# Designing a minibinder against a DUF551 domain-containing protein

The target is a DUF551 domain-containing protein from Agaricineae.

Target sequence: MVYKAAGYKLSVAQAQAWIKQATGKECPGPDIPDVLKRILKDANINWLAICGTSYEGKDTILVVRHQGEDRNSTMENCIPANERPQDKKAKGIFLEMSGLKDEEVEWVTIPDPYGDLNPWWIG

Starting binder: SKEIEREGRKVISLLEQGNEKAAREYLRKIYEKYFKKLDSKERYEKAYKLLKRLLEEVKEKYKNDPKKYKELKKRLAKLFWRVIFFGQ

A model of the two together, with the target as the first chain:
């Protein structure tokens, strides 16, 4: 059993660029999830969550569409959560607000062993 | 491993005293000593293991005060997140 999150992968630089565009301010890495959550809240978007994680050895910001515990997944064998049409619709909206391009963001499924201890998760 | 756990308990003690600033400064020293040289994956894994071990001790200490446990869990997890999980 493992916490599992799926959504759109951003580098730290991409997330910082989004924040700079939206607020005019520079944002240090550790503050990114709180600032992006604020931006989404101010835009009345409650169908995306923001998570910091590690992916492929890099600090990563995940724009989360699906999250939760999965009894059938492990850290070594994480069952992918598929991107659905409604997820693609959500992607279009967040691309518009963020200024990011479709080819710059990738749908990923990440086992998140920190989800039960992550203070930014709803849970 | 036992050394890092002992140092982590000092962070908890400082939080219990209400000294968030000292707790953060001490956790930053733990970061410099044990985590700074690790790549992102190793840092997340080691930090998670340490945080989970420390929270098991806090849960036992406050087993009769779940409200206090929840508060300390939230404070410690946020501190770990800001100081260790997401690299400086």
């Amino acid at each position: 059993m493992v916490y599992k999150a799926a959504g759109y992968k951003l580098s730290v630089a991409q997330a910082q660029a989004w924040i700079k565009q939206a607020t005019g301010k520079e944002c240090p890495g550790p503050d990114i999830p709180d600032v992006l959550k604020r931006i989404l809240k101010d835009a009345n978007i409650n169908w995306l969550a923001i998570c910091g994680t590690s992916y492929e050895g890099k600090d990563t910001i995940l724009v989360v569409r699906h999250q939760g515990e999965d009894r059938n997944s492990t850290m070594e064998n994480c069952i992918p959560a598929n991107e659905r049409p409604q997820d693609k619709k959500a992607k279009g909206i967040f691309l518009e607000m963020s200024g990011l391009k479709d080819e710059e963001v990738e749908w990923v499924t990440i086992p998140d062993p920190y989800g039960d201890l992550n203070p930014w998760w709803i849970g | 491993s036992k050394e890092i756990e002992r140092e982590g308990r000092k962070v908890i003690s400082l939080l219990e005293q209400g000294n968030e600033k000292a707790a953060r400064e001490y956790l930053r020293k733990i970061y410099e000593k044990y985590f700074k040289k690790l790549d992102s994956k190793e840092r997340y894994e080691k930090a998670y293991k340490l945080l989970k071990r420390l929270l098991e001790e806090v849960k036992e200490k406050y087993k009769n005060d779940p409200k206090k446990y929840k508060e300390l869990k939230k404070r410690l997890a946020k501190l770990f997140w800001r100081v260790i999980f997401f690299g400086q």

Every structure and every effect on binding described here comes from computation, not experiment.

## Trial 1: L51Y+F80L

Binder Leu51, in helix 3, rests against target Leu117, while Phe80, in helix 4, has no steady contact. What happens with tyrosine and leucine in their places?

Prediction: The modelled interface deteriorates. The binder cannot be placed reliably, and either change could be responsible.

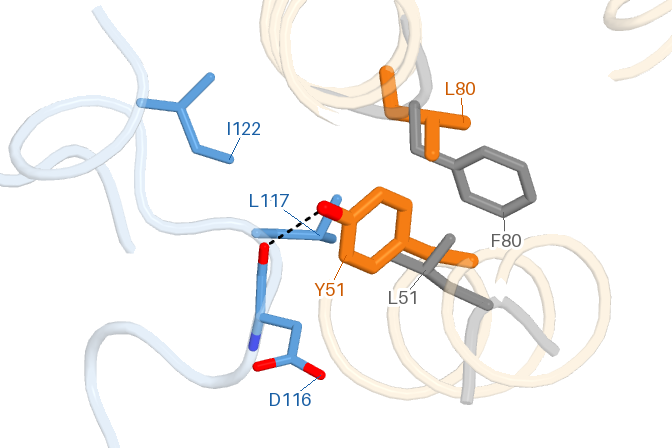
L51Y+F80L near target Asp116, Leu117 and Ile122, with old side chains gray, new ones orange and target residues blue. Throughout, dashed lines are the polar contacts of just the one model drawn; the description keeps to bonds found in a majority of the models.

## Trial 2: A77N

Binder Ala77, in helix 4, only grazes target Leu117 and Pro119. Does asparagine suit this spot?

Prediction: The variant is expected to be a weaker binder. Its position becomes uncertain, perhaps because a larger, polar group sits poorly beside these nonpolar residues.

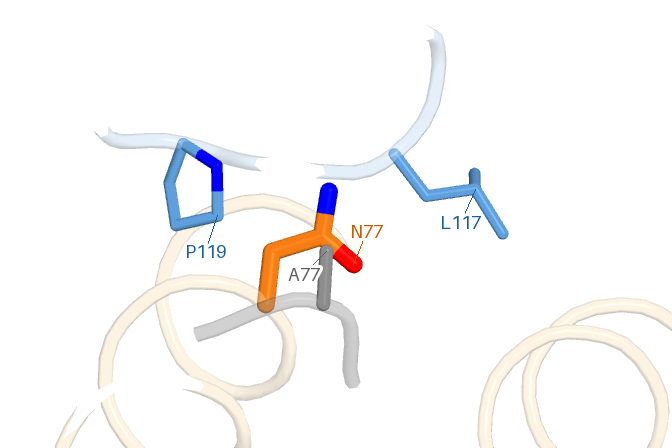
A77N beside target Leu117 and Pro119.

## Trial 3: Y44Q+L51Y

In helix 3, binder Tyr44 lies against target Thr53, Ser54 and Tyr114, and Leu51 against Leu117. What if they become glutamine and tyrosine?

Prediction: Predicted affinity is much lower, and no dependable pose emerges. Losing the broad ring at 44 is a plausible cause, though that change is not tested alone.

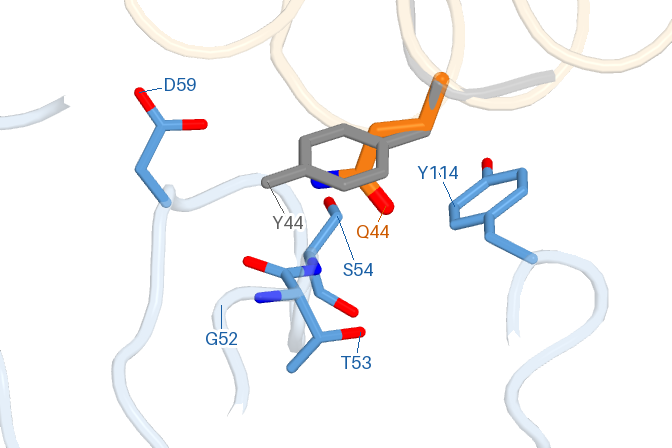
Y44Q, overlaid on the baseline pose, near target Thr53, Ser54 and Tyr114.

## Trial 4: E45L+K52I

In helix 3, the backbone of binder Glu45 hydrogen-bonds to target Tyr114, and Lys52 touches Leu117. How do two hydrophobic replacements fare?

Prediction: The pair is computed to be strongly unfavorable, leaving the binding mode unresolved. The old contacts do not explain this, since leucine has the same backbone groups.

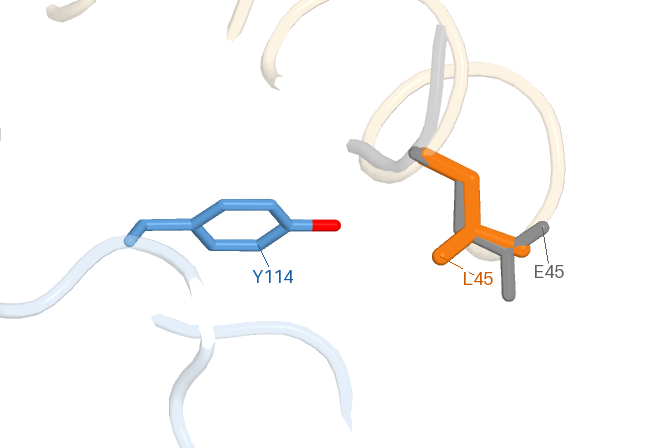
E45L, overlaid on the baseline pose, beside target Tyr114.

## Trial 5: K78L+F86W

In helix 4, binder Lys78 forms a salt bridge with target Asp34, and Phe86 nestles among Val12, Gly29, Pro30, Asp59 and Ile61. What do leucine and tryptophan bring?

Prediction: The variant is inferior by the score and has no trustworthy placement. Leucine cannot keep the salt bridge, and tryptophan may also crowd its site.

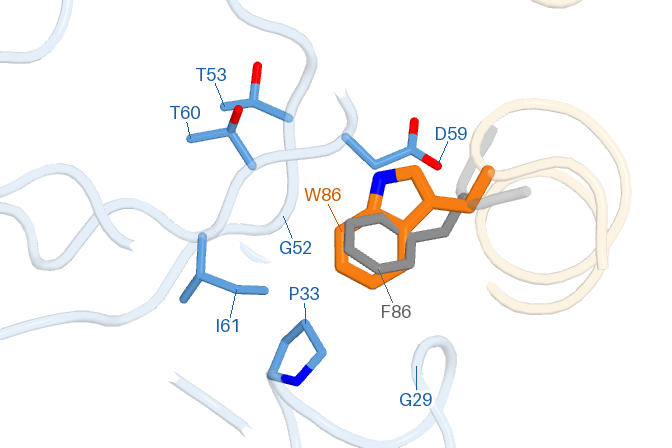
F86W among target Gly29, Pro33, Asp59 and Ile61.

## Trial 6: S40A+E45F

Binder Ser40, in helix 3, hydrogen-bonds to target Ser54, as the Glu45 backbone does to Tyr114. What follows from alanine and phenylalanine here?

Prediction: A weaker binder is expected, with an uncertain pose. The missing serine hydroxyl or the added bulk at 45 could account for it.

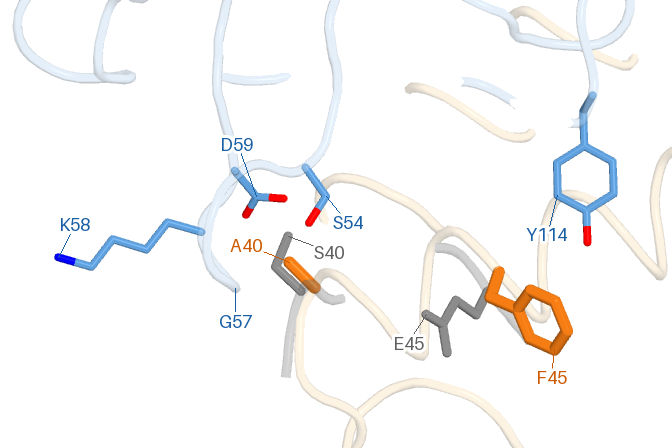
S40A+E45F near target Ser54, Asp59 and Tyr114.

## Trial 7: A77E+R82M

Binder Ala77 brushes target Leu117 and Pro119, and Arg82, also in helix 4, pairs with Asp31. How do glutamate and methionine compare?

Prediction: The modelled interface deteriorates and the binder finds no settled position. Glutamate may suit the nonpolar neighbors poorly, as asparagine seemed to, but the change at 82 clouds that reading.

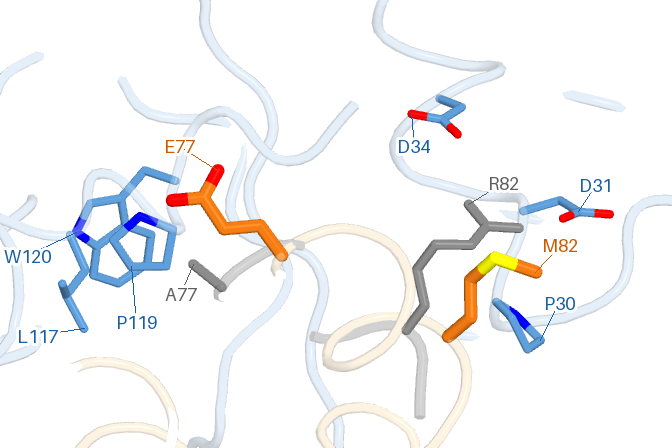
A77E+R82M near target Asp31, Leu117 and Pro119.

## Trial 8: W81R+Q88H

Binder Trp81, in helix 4, contacts target Gly52, Asn118, Pro119 and Trp120, while the terminal Gln88 has no steady partner. What do arginine and histidine do?

Prediction: Predicted affinity is higher, and this becomes the baseline. Arg81 forms a salt bridge with target Asp34, hydrogen-bonds to the backbone of Pro119 and Ile122, and still leans on Pro119 and Trp120, although it nears the like-charged Lys37. The His88 backbone hydrogen-bonds to target Asp59. Both new polar links may contribute.

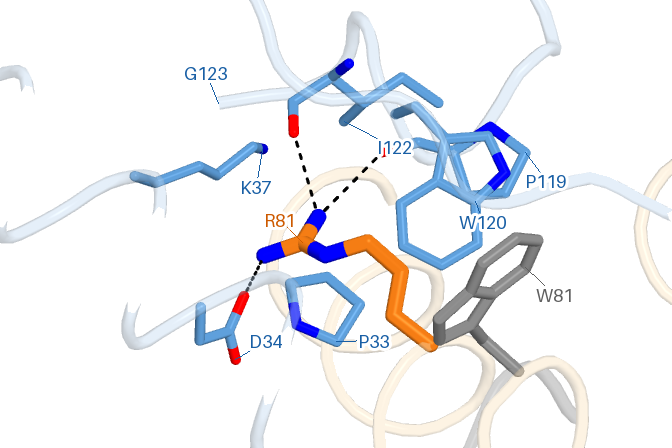
W81R among target Asp34, Lys37, Pro119 and Trp120.

## Trial 9: Y48R+L51Y

Binder Tyr48, in helix 3, now lies against target Tyr114, Asn118 and Pro119 and hydrogen-bonds to Asn118; Leu51 touches Pro119. What if arginine and tyrosine replace them?

Prediction: The variant is far inferior by the score and cannot be positioned with confidence. A flexible, charged chain may be a poor substitute for the ring at 48, though the changes cannot be separated.

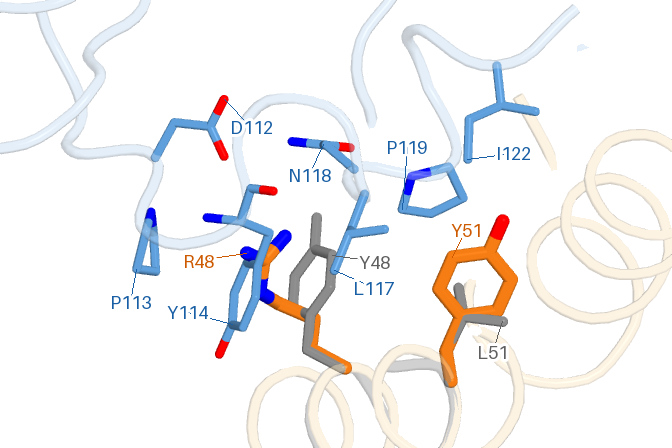
Y48R+L51Y, overlaid on the baseline pose, near target Tyr114, Asn118 and Pro119.

## Trial 10: R82K+F86H

Binder Arg82 now pairs with target Asp34, and Phe86 fills a patch that includes Val12, Ile32, Pro33, Ile61 and Trp120. Can lysine and histidine stand in?

Prediction: This is expected to be a much weaker binder, with no clear binding mode. Lysine keeps the charge, so suspicion leans toward the polar histidine in a largely hydrophobic site.

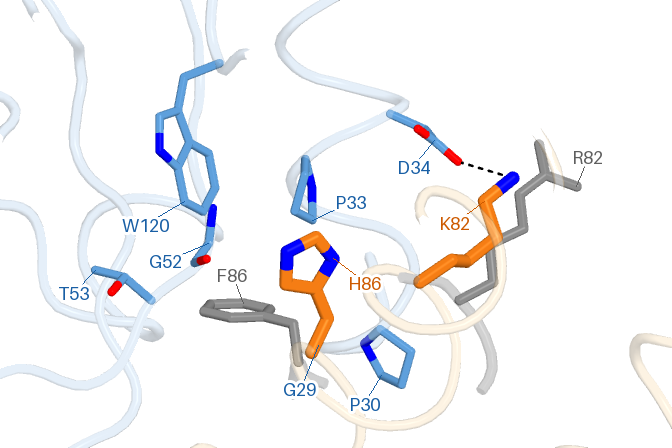
R82K+F86H near target Pro33, Asp34 and Trp120.

## Trial 11: Y48F+R81Y

Binder Tyr48 hydrogen-bonds to target Asn118, and Arg81 pairs with Asp34. What is the effect of phenylalanine and tyrosine?

Prediction: The changes are computed to be unfavorable. Phe48 rests on target Tyr114 and Leu117, while Tyr81 meets Pro33, Gly52 and Pro119 and hydrogen-bonds to the Gly52 backbone. These contacts apparently do not repay the lost salt bridge and hydrogen bonds.

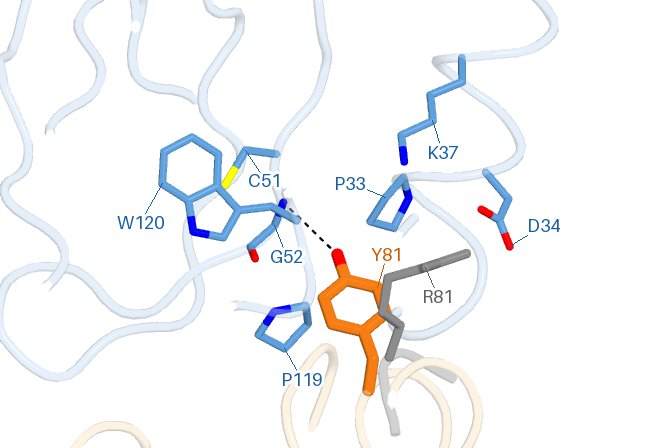
R81Y near target Pro33, Asp34, Gly52 and Pro119.

## Trial 12: R82I

Binder Arg82 forms a salt bridge with target Asp34. What happens when isoleucine alone takes its place?

Prediction: The modelled interface improves greatly, giving a new baseline. The pose shifts, and Ile82 settles against target Pro30 and Pro33. Binder Arg24 gains a salt bridge with target Asp31, and Ser40 reaches Gly57 and Lys58. The branched side chain probably suits the proline rings. Methionine may lack that shape, or its effect may have been masked by A77E.

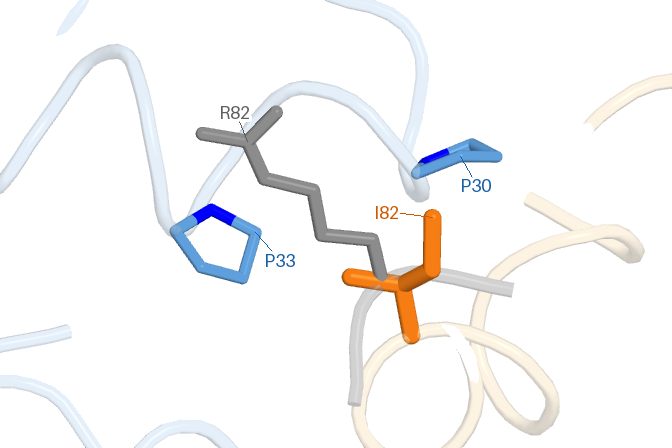
R82I beside target Pro30 and Pro33, with the earlier binder overlaid on the variant's pose.

## Trial 13: L51Y+I84N

Binder Leu51 now touches target Tyr114 and Leu117, and Ile84, in helix 4, touches Thr53. How do tyrosine and asparagine fare?

Prediction: The variant is superior by the score and becomes the baseline. Asn84 hydrogen-bonds to target Asp59, while Tyr51 and the unchanged Phe80 lie against Tyr114. Either change may help. L51Y also appeared in unfavorable pairs, so its effect may depend on the accompanying change or on the shifted pose.

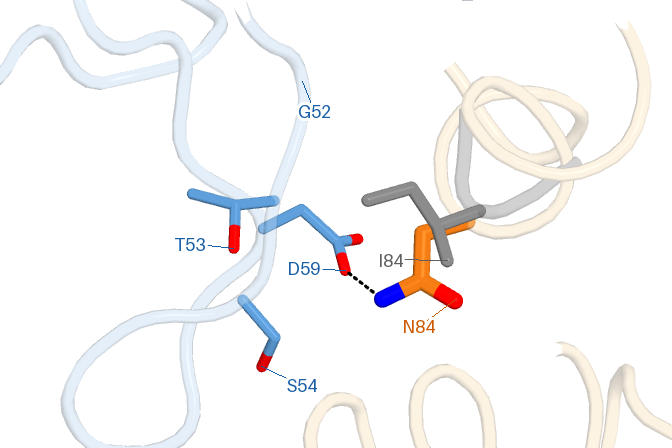
I84N near target Thr53 and Asp59.

## Trial 14: R24L

Binder Arg24, in helix 2, lies along target Pro30 and pairs with Asp31. Is leucine a match for it?

Prediction: Predicted affinity is far lower, and the pose becomes unreliable. Leucine could cover a proline but cannot form a salt bridge, suggesting that arginine's charge and reach matter.

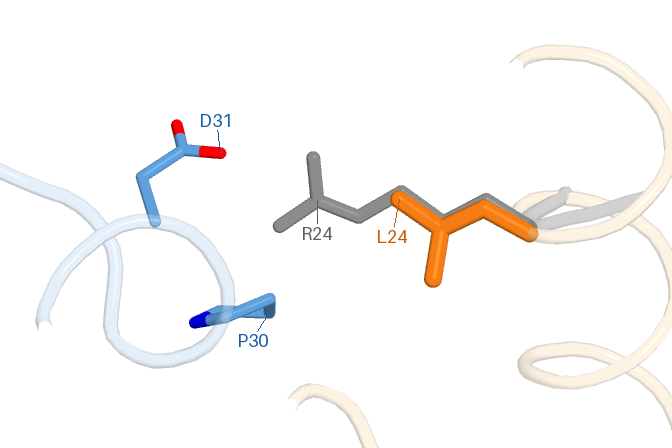
R24L, overlaid on the baseline pose, beside target Pro30 and Asp31.

## Trial 15: S40K+K74D

Binder Ser40 hydrogen-bonds to target Ser54 and Asp59 and sits against Gly57 and Lys58. Lys74, in helix 4, has no steady contact. What do lysine and aspartate do here?

Prediction: The modelled interface deteriorates sharply, and the binder's placement is in doubt. A long, positive chain may not fit the serine's niche beside target Lys58, though Asp74 could contribute.

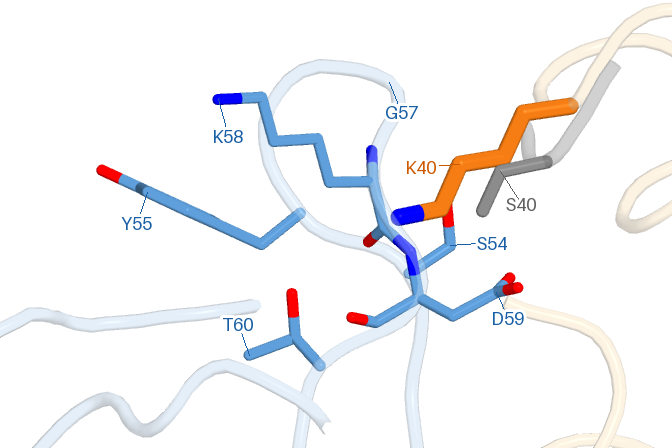
S40K, overlaid on the baseline pose, near target Ser54, Lys58 and Asp59.

## Trial 16: Y48M+K74R

Binder Tyr48 covers target Pro113 and Tyr114, while Lys74 has no regular partner. What about methionine and arginine?

Prediction: A much weaker binder is expected. Met48 keeps only target Tyr114, binder Tyr44 also loses Pro113, and Arg74 finds no steady contact. Losing the ring over the proline is the likelier cause.

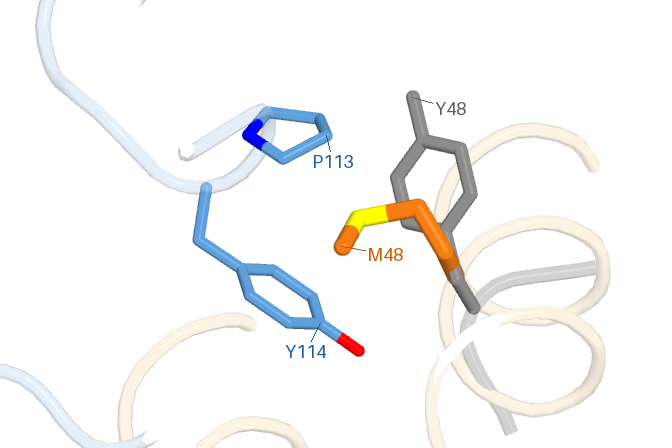
Y48M beside target Pro113 and Tyr114.

## Trial 17: K78T

Binder Lys78 pairs with target Asp34. How does threonine serve?

Prediction: The change is computed to be highly unfavorable. Thr78 has no steady contact, binder Ile82 loses target Pro30, and the Asn84 hydrogen bond to Asp59 disappears. The salt bridge probably helps position helix 4, consistent with the earlier K78L pair.

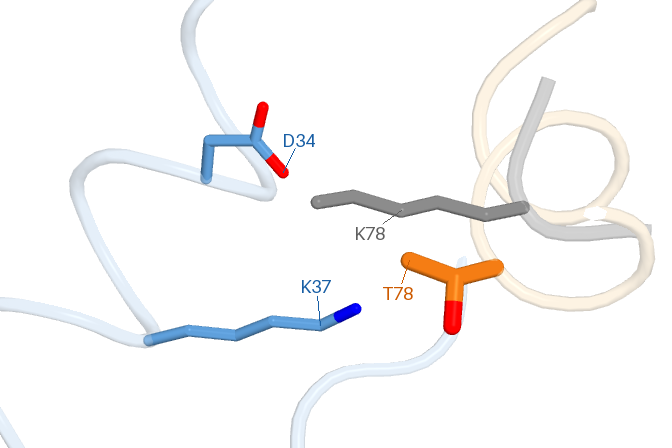
K78T near target Asp34 and Lys37.

## The resulting design

The best design comes from trial 13 and carries L51Y+W81R+R82I+I84N+Q88H. Its predicted affinity is far higher than that of the starting binder, and its interface is modelled with confidence.

Final binder: SKEIEREGRKVISLLEQGNEKAAREYLRKIYEKYFKKLDSKERYEKAYKLYKRLLEEVKEKYKNDPKKYKELKKRLAKLFRIVNFFGH

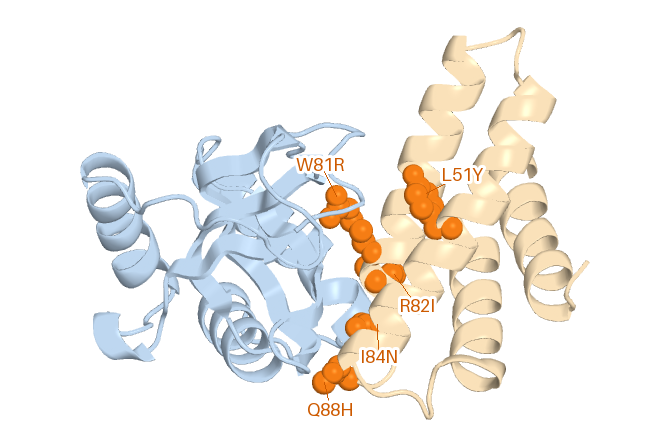
The final complex, with the target pale blue, the binder pale orange and side chains that differ from the start as orange spheres.

## What this target wants

The predictions favor long, positive side chains facing the target's aspartates. Binder Arg24 pairs with Asp31 and Lys78 with Asp34, both supported by single changes. In the final pose, Arg43 also pairs with target Asp59 and Arg81 with Asp112.

They favor a branched hydrophobic residue at binder position 82, against target Pro30 and Pro33. Binder Phe86 also covers Pro30, while Phe85, never varied, now occupies the patch around target Val12 and Ile61. Aromatic rings at binder positions 44, 48, 51 and 80 gather around target Tyr114, with Tyr44 and Tyr48 also covering Pro113. Hydrogen-bonding side chains at 40, 84 and 88 meet target Asp59, and the small Ser40 also reaches Ser54.

The predictions argue against uncharged replacements at 24 or 78 and asparagine at 77. On the less certain evidence of paired changes, they also discourage replacing Ser40, Tyr44, Tyr48 or Phe86, or making position 45 hydrophobic.